# Nanobody swaps against a Shouchella DUF3006 domain-containing protein

Target, the DUF3006 domain-containing protein from Shouchella: MMRFKAVVDRIEEDIATITIKDSDTEYEIRKSELPEGSQEGHWLLVEISDGIVKGIEKDLQETEAAKMRIQEKRAKLNTGNKSKFKK

Starting nanobody, numbered sequentially along the chain: QVQLVESGGGLVQAGGSLRLSCTASGRSISKYAVAWFRQAPGKERDRVSAISPSGDSTWYHDSVKGRFTISRDNAKNTVYLQMNSLKPEDTAVYYCAAGQINPDSDNSNALYWGQGTQVTVSS

The two are predicted to dock like this:
Amino acid sequence: MMRFKAVVDRIEEDIATITIKDSDTEYEIRKSELPEGSQEGHWLLVEISDGIVKGIEKDLQETEAAKMRIQEKRAKLNTGNKSKFKK
Amino acid sequence: QVQLVESGGGLVQAGGSLRLSCTASGRSISKYAVAWFRQAPGKERDRVSAISPSGDSTWYHDSVKGRFTISRDNAKNTVYLQMNSLKPEDTAVYYCAAGQINPDSDNSNALYWGQGTQVTVSS
């Protein structure tokens, strides 16, 4: 029984696609199997055995870390863009 | 999306054999576990057999063990159910299903279903 970090890549109708961190590996699960309130871009801890997803939990820490990385990149780009385009 | 199409059903006398096929389109079936279900009129849909994505694990309902064999052929994107020594009790619509199906559990979490193929076993 292995635990992996995964991100909700997309949700289409009743099917969510999740992607394993640092991998091209995807799994399809029913949207109803996602923890309540899960959205695209949210991170999960998933338990996988024999190619089957057995358990899914929210990874709130990784979700917040991902949000912080995006905010830091946007702050750097906005500062650089202002300097570059003032002239 | 995956579309599943069953074929190979029909009318057969008791003691006869049929081979059902479940062919996938849209995506490779090799990434999914596949199960066969059957439903007789007025009854709940029951899991008959299942095969893991790798093919290394199989499961059979006790009522078909020793008579039915599930297999997969990745080159044809197809999963088979070989049904031997058929009995009138095997009469049902047979469905294939793919997804996150646990072969050793009653809990089926199938994502994709075929439309079904009729199997009728006469005495």

All structures and binding outcomes here are computed predictions, and none comes from an assay.

## L111F and Y112S

The starting design is our first baseline. In its CDR3 loop, L111 rests against target E28, I29 and R30, while Y112 touches target I15 and hydrogen-bonds to E28. My guess is that L111F with Y112S weakens binding.

The mutant has no reliable modelled pose, so the baseline stays. Serine is probably too short to replace tyrosine's contacts, and phenylalanine may fit poorly, but their effects cannot be separated.

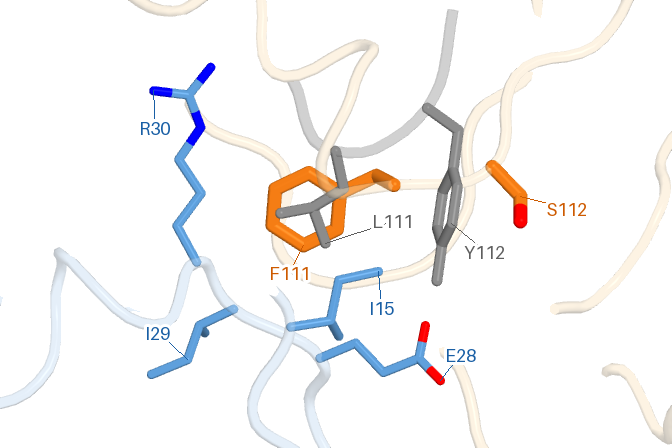
L111F and Y112S near target I15, E28, I29 and R30, with old side chains gray, new ones orange and target residues blue. These views use one predicted model apiece and draw its polar contacts as dashes; the description keeps to bonds found in a majority of the models.

## R27K and Y112N

Binder R27, in CDR1, forms a salt bridge with target E28 and lies near the like-charged target R10. Y112 hydrogen-bonds to that same glutamate. R27K with Y112N on the target: probable impairment.

No convincing pose emerges, and neither swap is kept. Lysine preserves the positive charge, so I suspect asparagine, which lacks tyrosine's ring and reach.

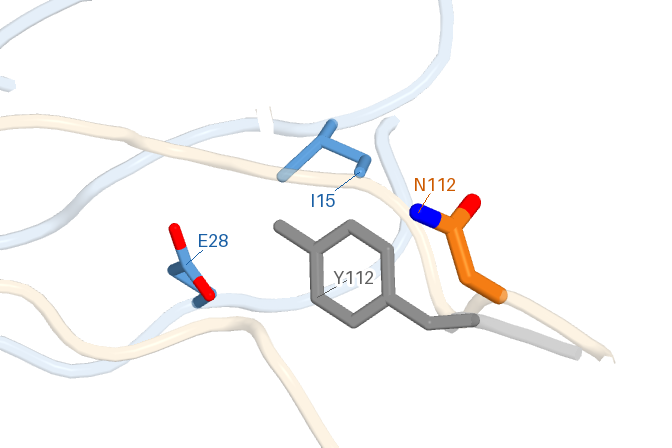
Y112N laid onto the baseline pose, beside target I15 and E28.

## S54D and Y112I

Binder S54, in CDR2, only grazes target D50, while Y112 bridges target I15 and E28. This mutant's affinity probably sinks below the baseline.

Its placement is uncertain, and we drop it. Aspartate could repel D50, and isoleucine has no hydroxyl to offer E28. Every replacement of Y112 has accompanied a predicted loss, which suggests the tyrosine matters, though it is never changed alone.

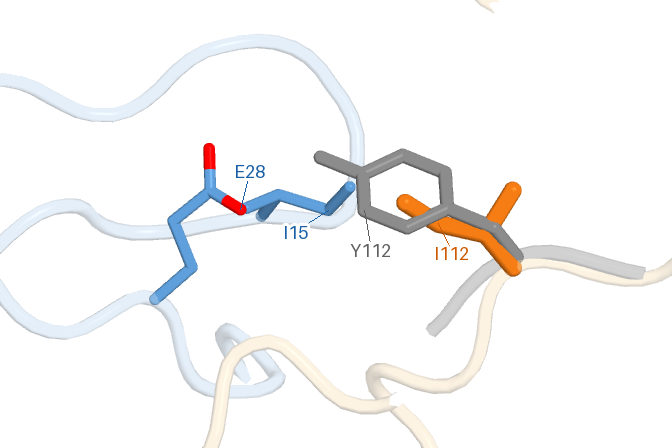
Y112I laid onto the baseline pose, beside target I15 and E28.

## S57R and L111A

Binder S57 is another CDR2 serine brushing target D50, and L111 covers target E28 through R30. With S57R and L111A, predicted affinity decreases.

The model cannot place this mutant with confidence, so the baseline stands. Alanine probably leaves a gap where leucine sat. Arginine might complement D50 in charge, but it also needs much more room than serine.

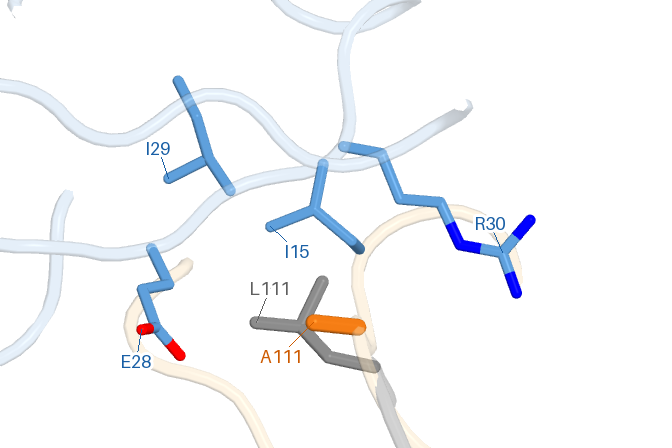
L111A beside target I15, E28, I29 and R30.

## D104N and A110M

In CDR3, binder D104 has no lasting target contact, and A110 hydrogen-bonds to target R30 through its backbone. D104N with A110M likely leaves complex formation about unaffected.

N104 still makes no steady contact, and M110 keeps the backbone bond, which needs no particular side chain. Elsewhere, binder A33 meets target I52, I101 meets I29, and Q100 gains a backbone bond with V53. These additions bring no clear advantage, and the baseline stays.

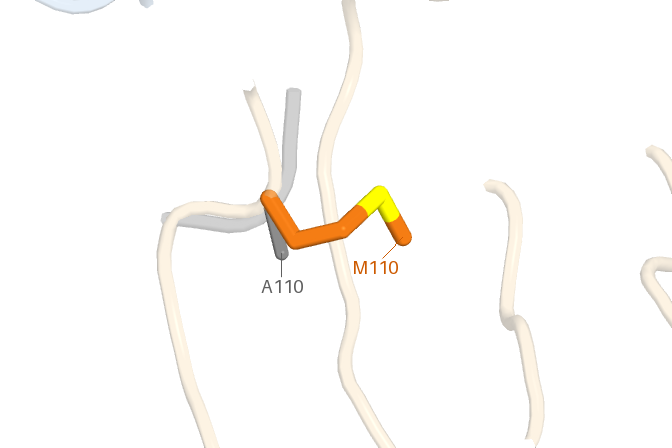
A110M, with no target residue close enough to draw.

## Q100F and N102S

Binder Q100, in CDR3, hydrogen-bonds to the backbone of target E28 and V53 and leans on I29. Its neighbour N102 lightly touches target I52 and K54. My guess is that Q100F with N102S weakens binding.

Without a dependable pose, the mutant is set aside. A rigid ring may suit position 100 less well than a flexible chain, and serine shortens the reach toward K54.

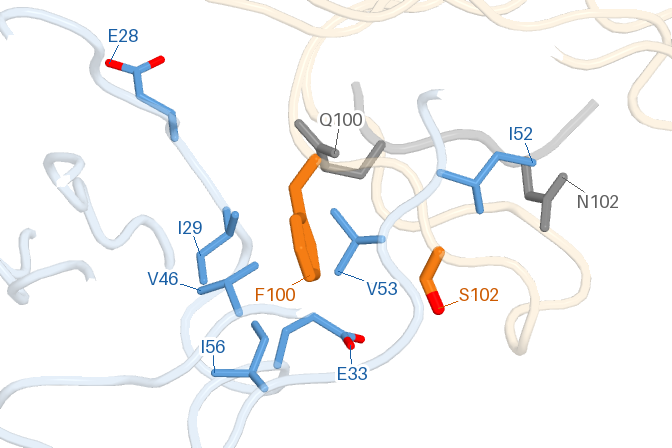
Q100F and N102S among target residues including E28, I29, I52 and V53.

## Y32K and I101L

Binder Y32, in CDR1, lies against target E28 and hydrogen-bonds to it. I101, in CDR3, just reaches target I52. Y32K with I101L on the target: probable impairment.

No trustworthy pose results, and both swaps are discarded. Lysine looks attractive beside a glutamate, but opposite charge may not make up for a lost ring and a well-placed hydroxyl. Leucine's share is unknown.

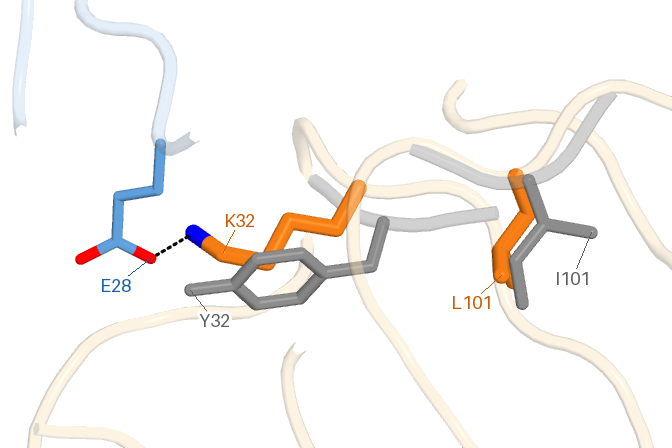
Y32K and I101L, with target E28 drawn.

## Y32R and N109E

Binder Y32 engages target E28, while N109, in CDR3, touches and hydrogen-bonds to target E33. Affinity after Y32R and N109E probably falls below the baseline.

The binding geometry is unresolved, and the baseline holds. Glutamate at 109 would bring negative charge up to E33, a plausible repulsion. Arginine may also be a poor substitute for the tyrosine ring.

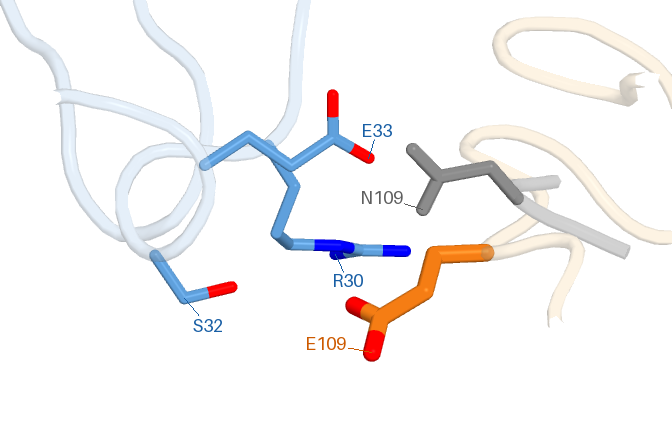
N109E beside target R30, S32 and E33.

## Q100R and N109E

Binder Q100 contacts the target strands at E28, I29 and V53, and N109 bonds to target E33. With Q100R and N109E, expected affinity decreases.

This mutant also lacks a credible pose and is dropped. The possible repulsion from E33 recurs, while arginine puts a charge near hydrophobic I29 and V53. Either could be costly.

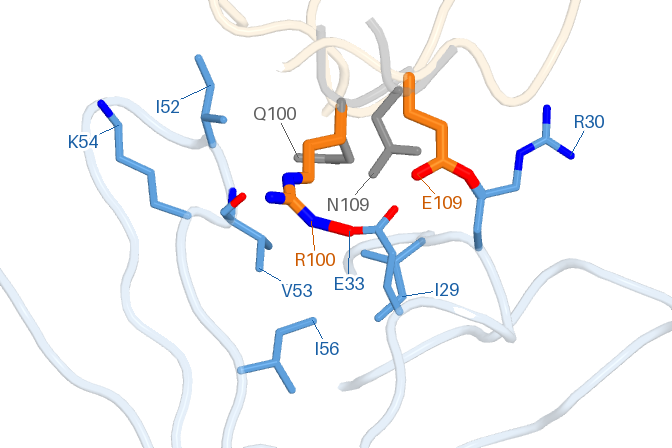
Q100R and N109E near target residues including I29, R30, E33 and V53.

## K31R and I101M

Binder K31, in CDR1, makes only glancing contact with target E26, as I101 does with target I52. K31R with I101M likely favors complex formation, and the mutant becomes the baseline.

R31 hydrogen-bonds to the backbone of E26, and M101 nestles against target I29, E33, V53 and I56. Binder A33 now touches I52 and Q100 pairs its backbone with V53, although N109 loses its bond to E33. Methionine's flexible chain probably reaches a largely hydrophobic patch that isoleucine misses, while arginine offers more hydrogen-bond donors than lysine. Both may contribute.

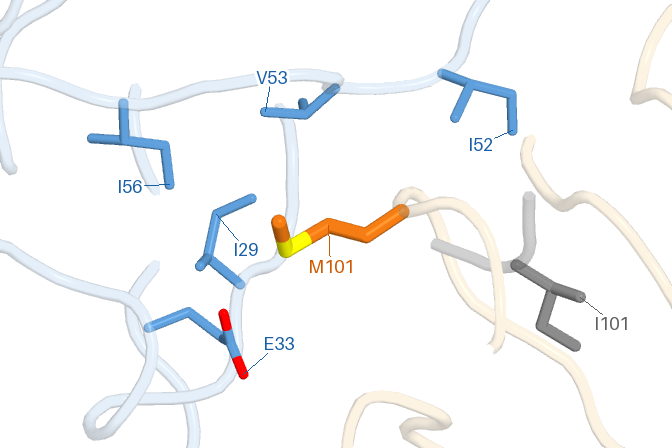
I101M among target I29, E33, I52, V53 and I56, with the old binder laid onto the new pose.

## Y32K and L111R

In this baseline, binder Y32 bonds to target E28, and L111 sits against target I15, E28, I29 and R30. My guess is that Y32K with L111R greatly weakens binding.

No reliable pose is found, and neither swap survives. Arginine would put positive charge against two isoleucines and close to R30, probably compounding the loss of Y32's hydroxyl.

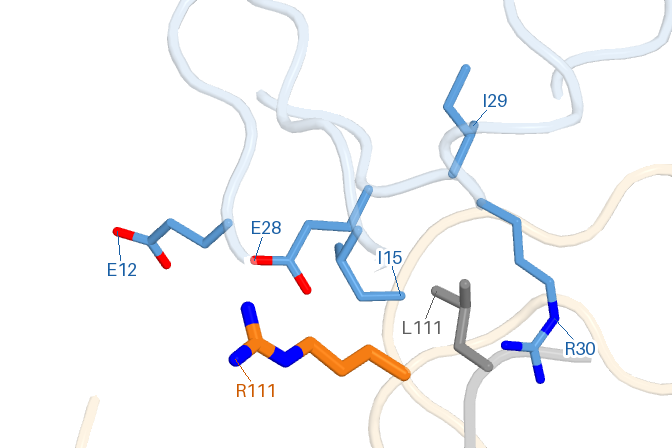
L111R near target E12, I15, E28, I29 and R30.

## Q100M and L111I

Binder Q100 now touches target Y27, bonds to the backbone of E28 and pairs backbone to backbone with V53. L111 covers target I15 and E28 through R30. Q100M with L111I on the target: probable improvement. Both enter the baseline.

M100 gives up the bond to E28 but lies against Y27 and E28 and keeps the V53 pairing. I111 contacts I15, I29 and R30. Close nonpolar fit may be worth more at 100 than glutamine's hydrogen bond, and isoleucine's branching may suit the surface beneath 111.

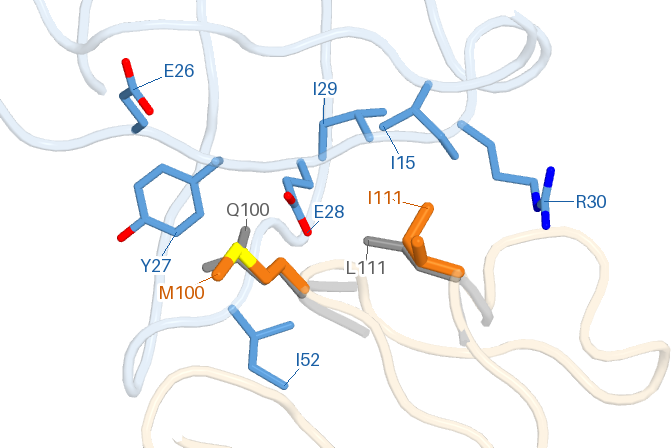
Q100M and L111I near target residues including I15, Y27, E28, I29 and R30.

## R27K and N102E

Binder R27 forms a salt bridge with target E28. N102 pairs its backbone with target V53 and rests on K54. This mutant's affinity probably rises above the baseline, and both swaps carry forward.

K27 preserves the salt bridge, while E102 keeps asparagine's contacts and adds a salt bridge with K54. That new charge pair is the likeliest explanation, although it is not isolated, and binder D104 now sits near the like-charged target E33. The tolerance for K27 here also points toward Y112N as the trouble in their earlier pairing.

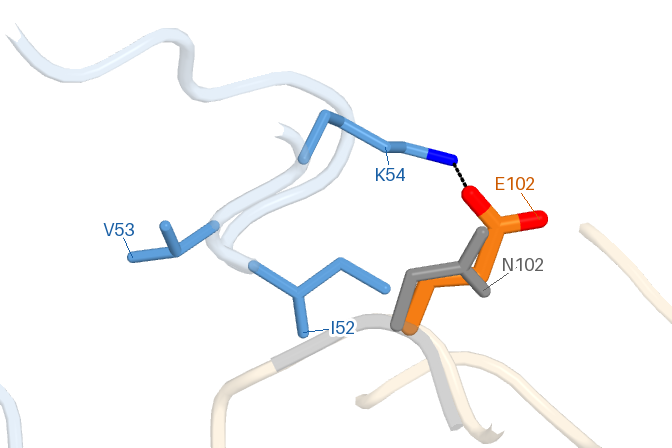
N102E beside target I52, V53 and K54.

## S52H and D106E

Binder S52, in CDR2, hydrogen-bonds to target D50, whereas D106, in CDR3, has no steady partner. With S52H and D106E, predicted affinity decreases sharply.

The mutant has no convincing pose and is dropped. Histidine may be too bulky to reproduce serine's close bond to D50. The contacts offer no explanation for any effect of D106E.

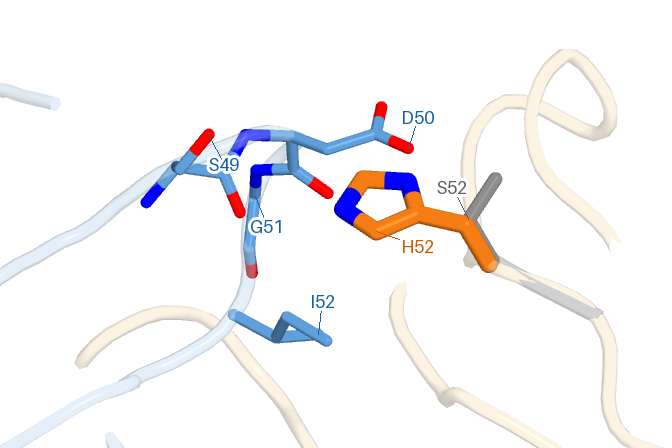
S52H laid onto the baseline pose, beside target S49, D50, G51 and I52.

## R31F and E102D

Binder R31 bonds to the backbone of target E26, and E102 pairs with target V53 and forms a salt bridge with K54. R31F with E102D likely disfavors complex formation strongly.

Its pose is uncertain, so the baseline remains. Phenylalanine's side chain cannot donate arginine's hydrogen bond. Aspartate keeps the negative charge but is one carbon shorter, perhaps too short to engage K54 well.

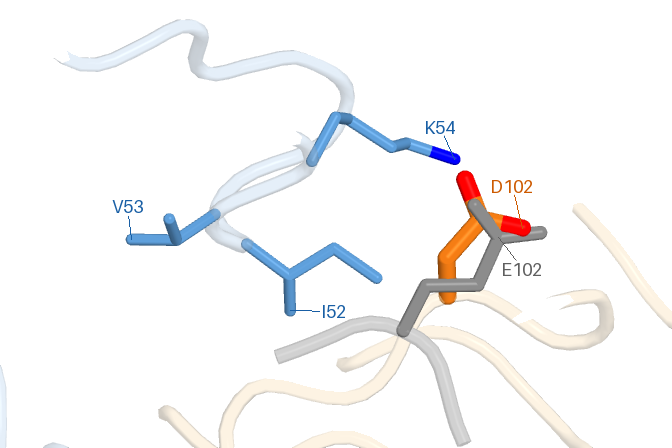
E102D laid onto the baseline pose, beside target I52, V53 and K54.

## S105V and A110M

Binder S105, in CDR3, has no consistent target contact, and A110 uses its backbone to bond to target R30. My guess is that S105V with A110M leaves binding essentially unchanged.

V105 finds no steady partner, and M110 again retains the backbone bond. Added hydrophobic bulk seems to earn nothing when it has no target surface to cover. Neither swap is kept.

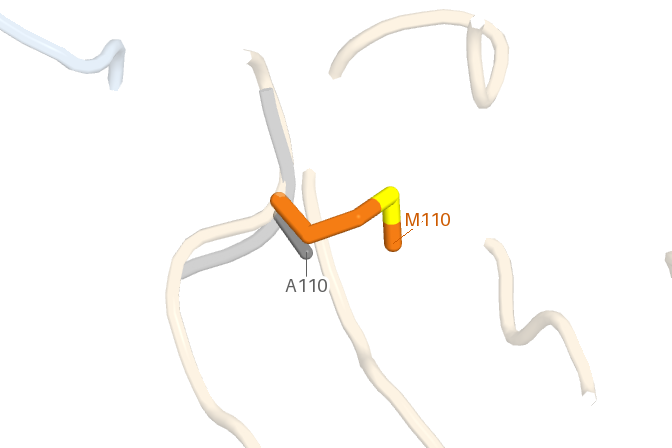
A110M, shown without target residues because none lies close enough.

## M100Y and I111L

Binder M100 lies against target Y27 and E28 and pairs with V53. I111 touches target I15, E28, I29 and R30, with a backbone bond to R30. M100Y with I111L on the target: probable impairment.

Y100 keeps methionine's contacts, but L111 retains only the E28 contact and the backbone bond. Binder P53 gains contact with target G51, while the Y32 bond to E28, the S57 bond to D50 and the M101 contact with I56 disappear. Leucine served in earlier baselines, so the larger tyrosine may be shifting the interface, though the pair shares the result. We keep M100 and I111.

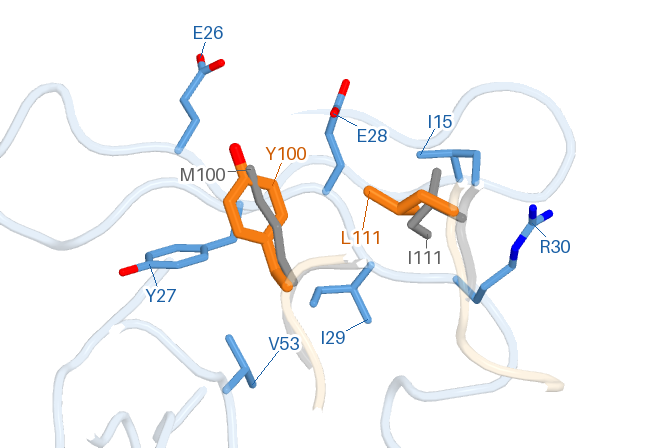
M100Y and I111L near target residues including I15, Y27, E28, I29, R30 and V53.

## R31W and S54Y

Binder R31 bonds to the backbone of target E26, while S54 skims target D50. Affinity after R31W and S54Y probably sinks far below the baseline.

No dependable pose emerges, and both are rejected. Tryptophan is unlikely to reproduce arginine's bonding geometry, and tyrosine could crowd the loop around D50.

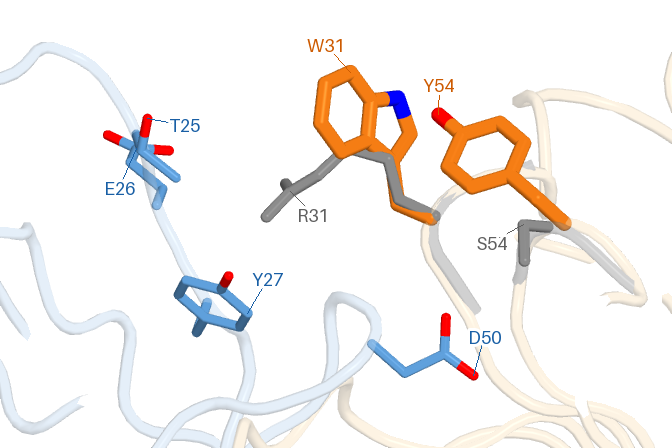
R31W and S54Y laid onto the baseline pose, near target T25, E26, Y27 and D50.

## N109Y and I111S

Binder N109 rests against target E33, and I111 covers target I15 and E28 through R30. With N109Y and I111S, expected affinity decreases steeply.

The model gives no secure placement, and the baseline stays. Small, polar serine probably leaves I15 and I29 uncovered, echoing L111A, while tyrosine may be too large beside E33.

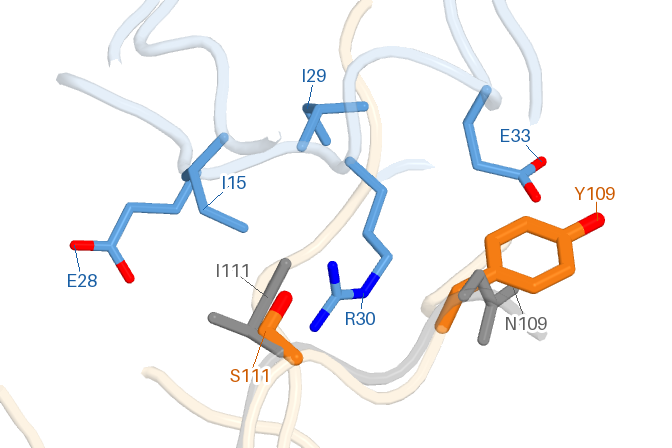
I111S and N109Y laid onto the baseline pose, near target I15, E28, I29, R30 and E33.

## The resulting design

The best design carries R27K, K31R, Q100M, I101M, N102E and L111I. It is predicted to bind far better than the start, although its modelled interface is only moderately certain.

Final sequence: QVQLVESGGGLVQAGGSLRLSCTASGKSISRYAVAWFRQAPGKERDRVSAISPSGDSTWYHDSVKGRFTISRDNAKNTVYLQMNSLKPEDTAVYYCAAGMMEPDSDNSNAIYWGQGTQVTVSS

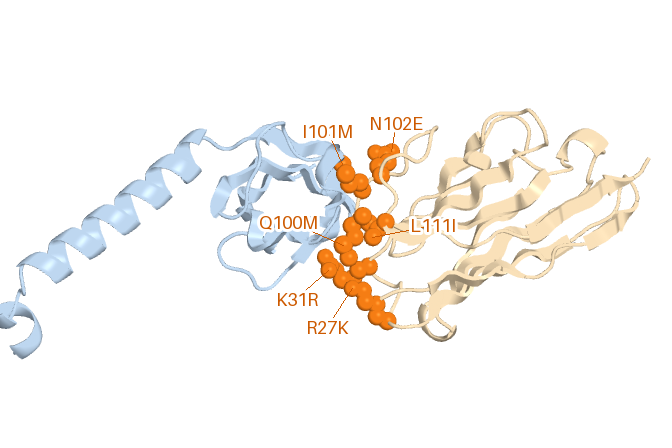
The whole final complex, with the target pale blue, the binder pale orange and side chains that differ from the start as orange spheres.

## What this target wants from a binder

The predictions favor a CDR3 that lays aliphatic side chains on the target's strands: methionine at 100 against Y27 and E28, methionine at 101 against I29, V53 and I56, and isoleucine at 111 against I15 and I29. Backbone bonds from binder 100 and 102 to target V53, and from 110 and 111 to target R30, support this arrangement.

Around it, they favor polar groups with the right reach. Target E28 takes a positive charge at binder 27 and tyrosines at 32 and 112. Arginine at 31 reaches the backbone of target E26, glutamate at 102 meets target K54, and serines at 52 and 57 bond to target D50.

The predictions argue against rings or arginine at 100, rings at 31, bulk at the CDR2 serines, and glutamate or tyrosine at 109. They also discourage small, charged or aromatic residues at 111 and replacing either tyrosine that bonds to E28. The swaps tried at 104, 105 and 110 make little difference. Because every mutant carries a pair of swaps, each single-position preference remains an inference.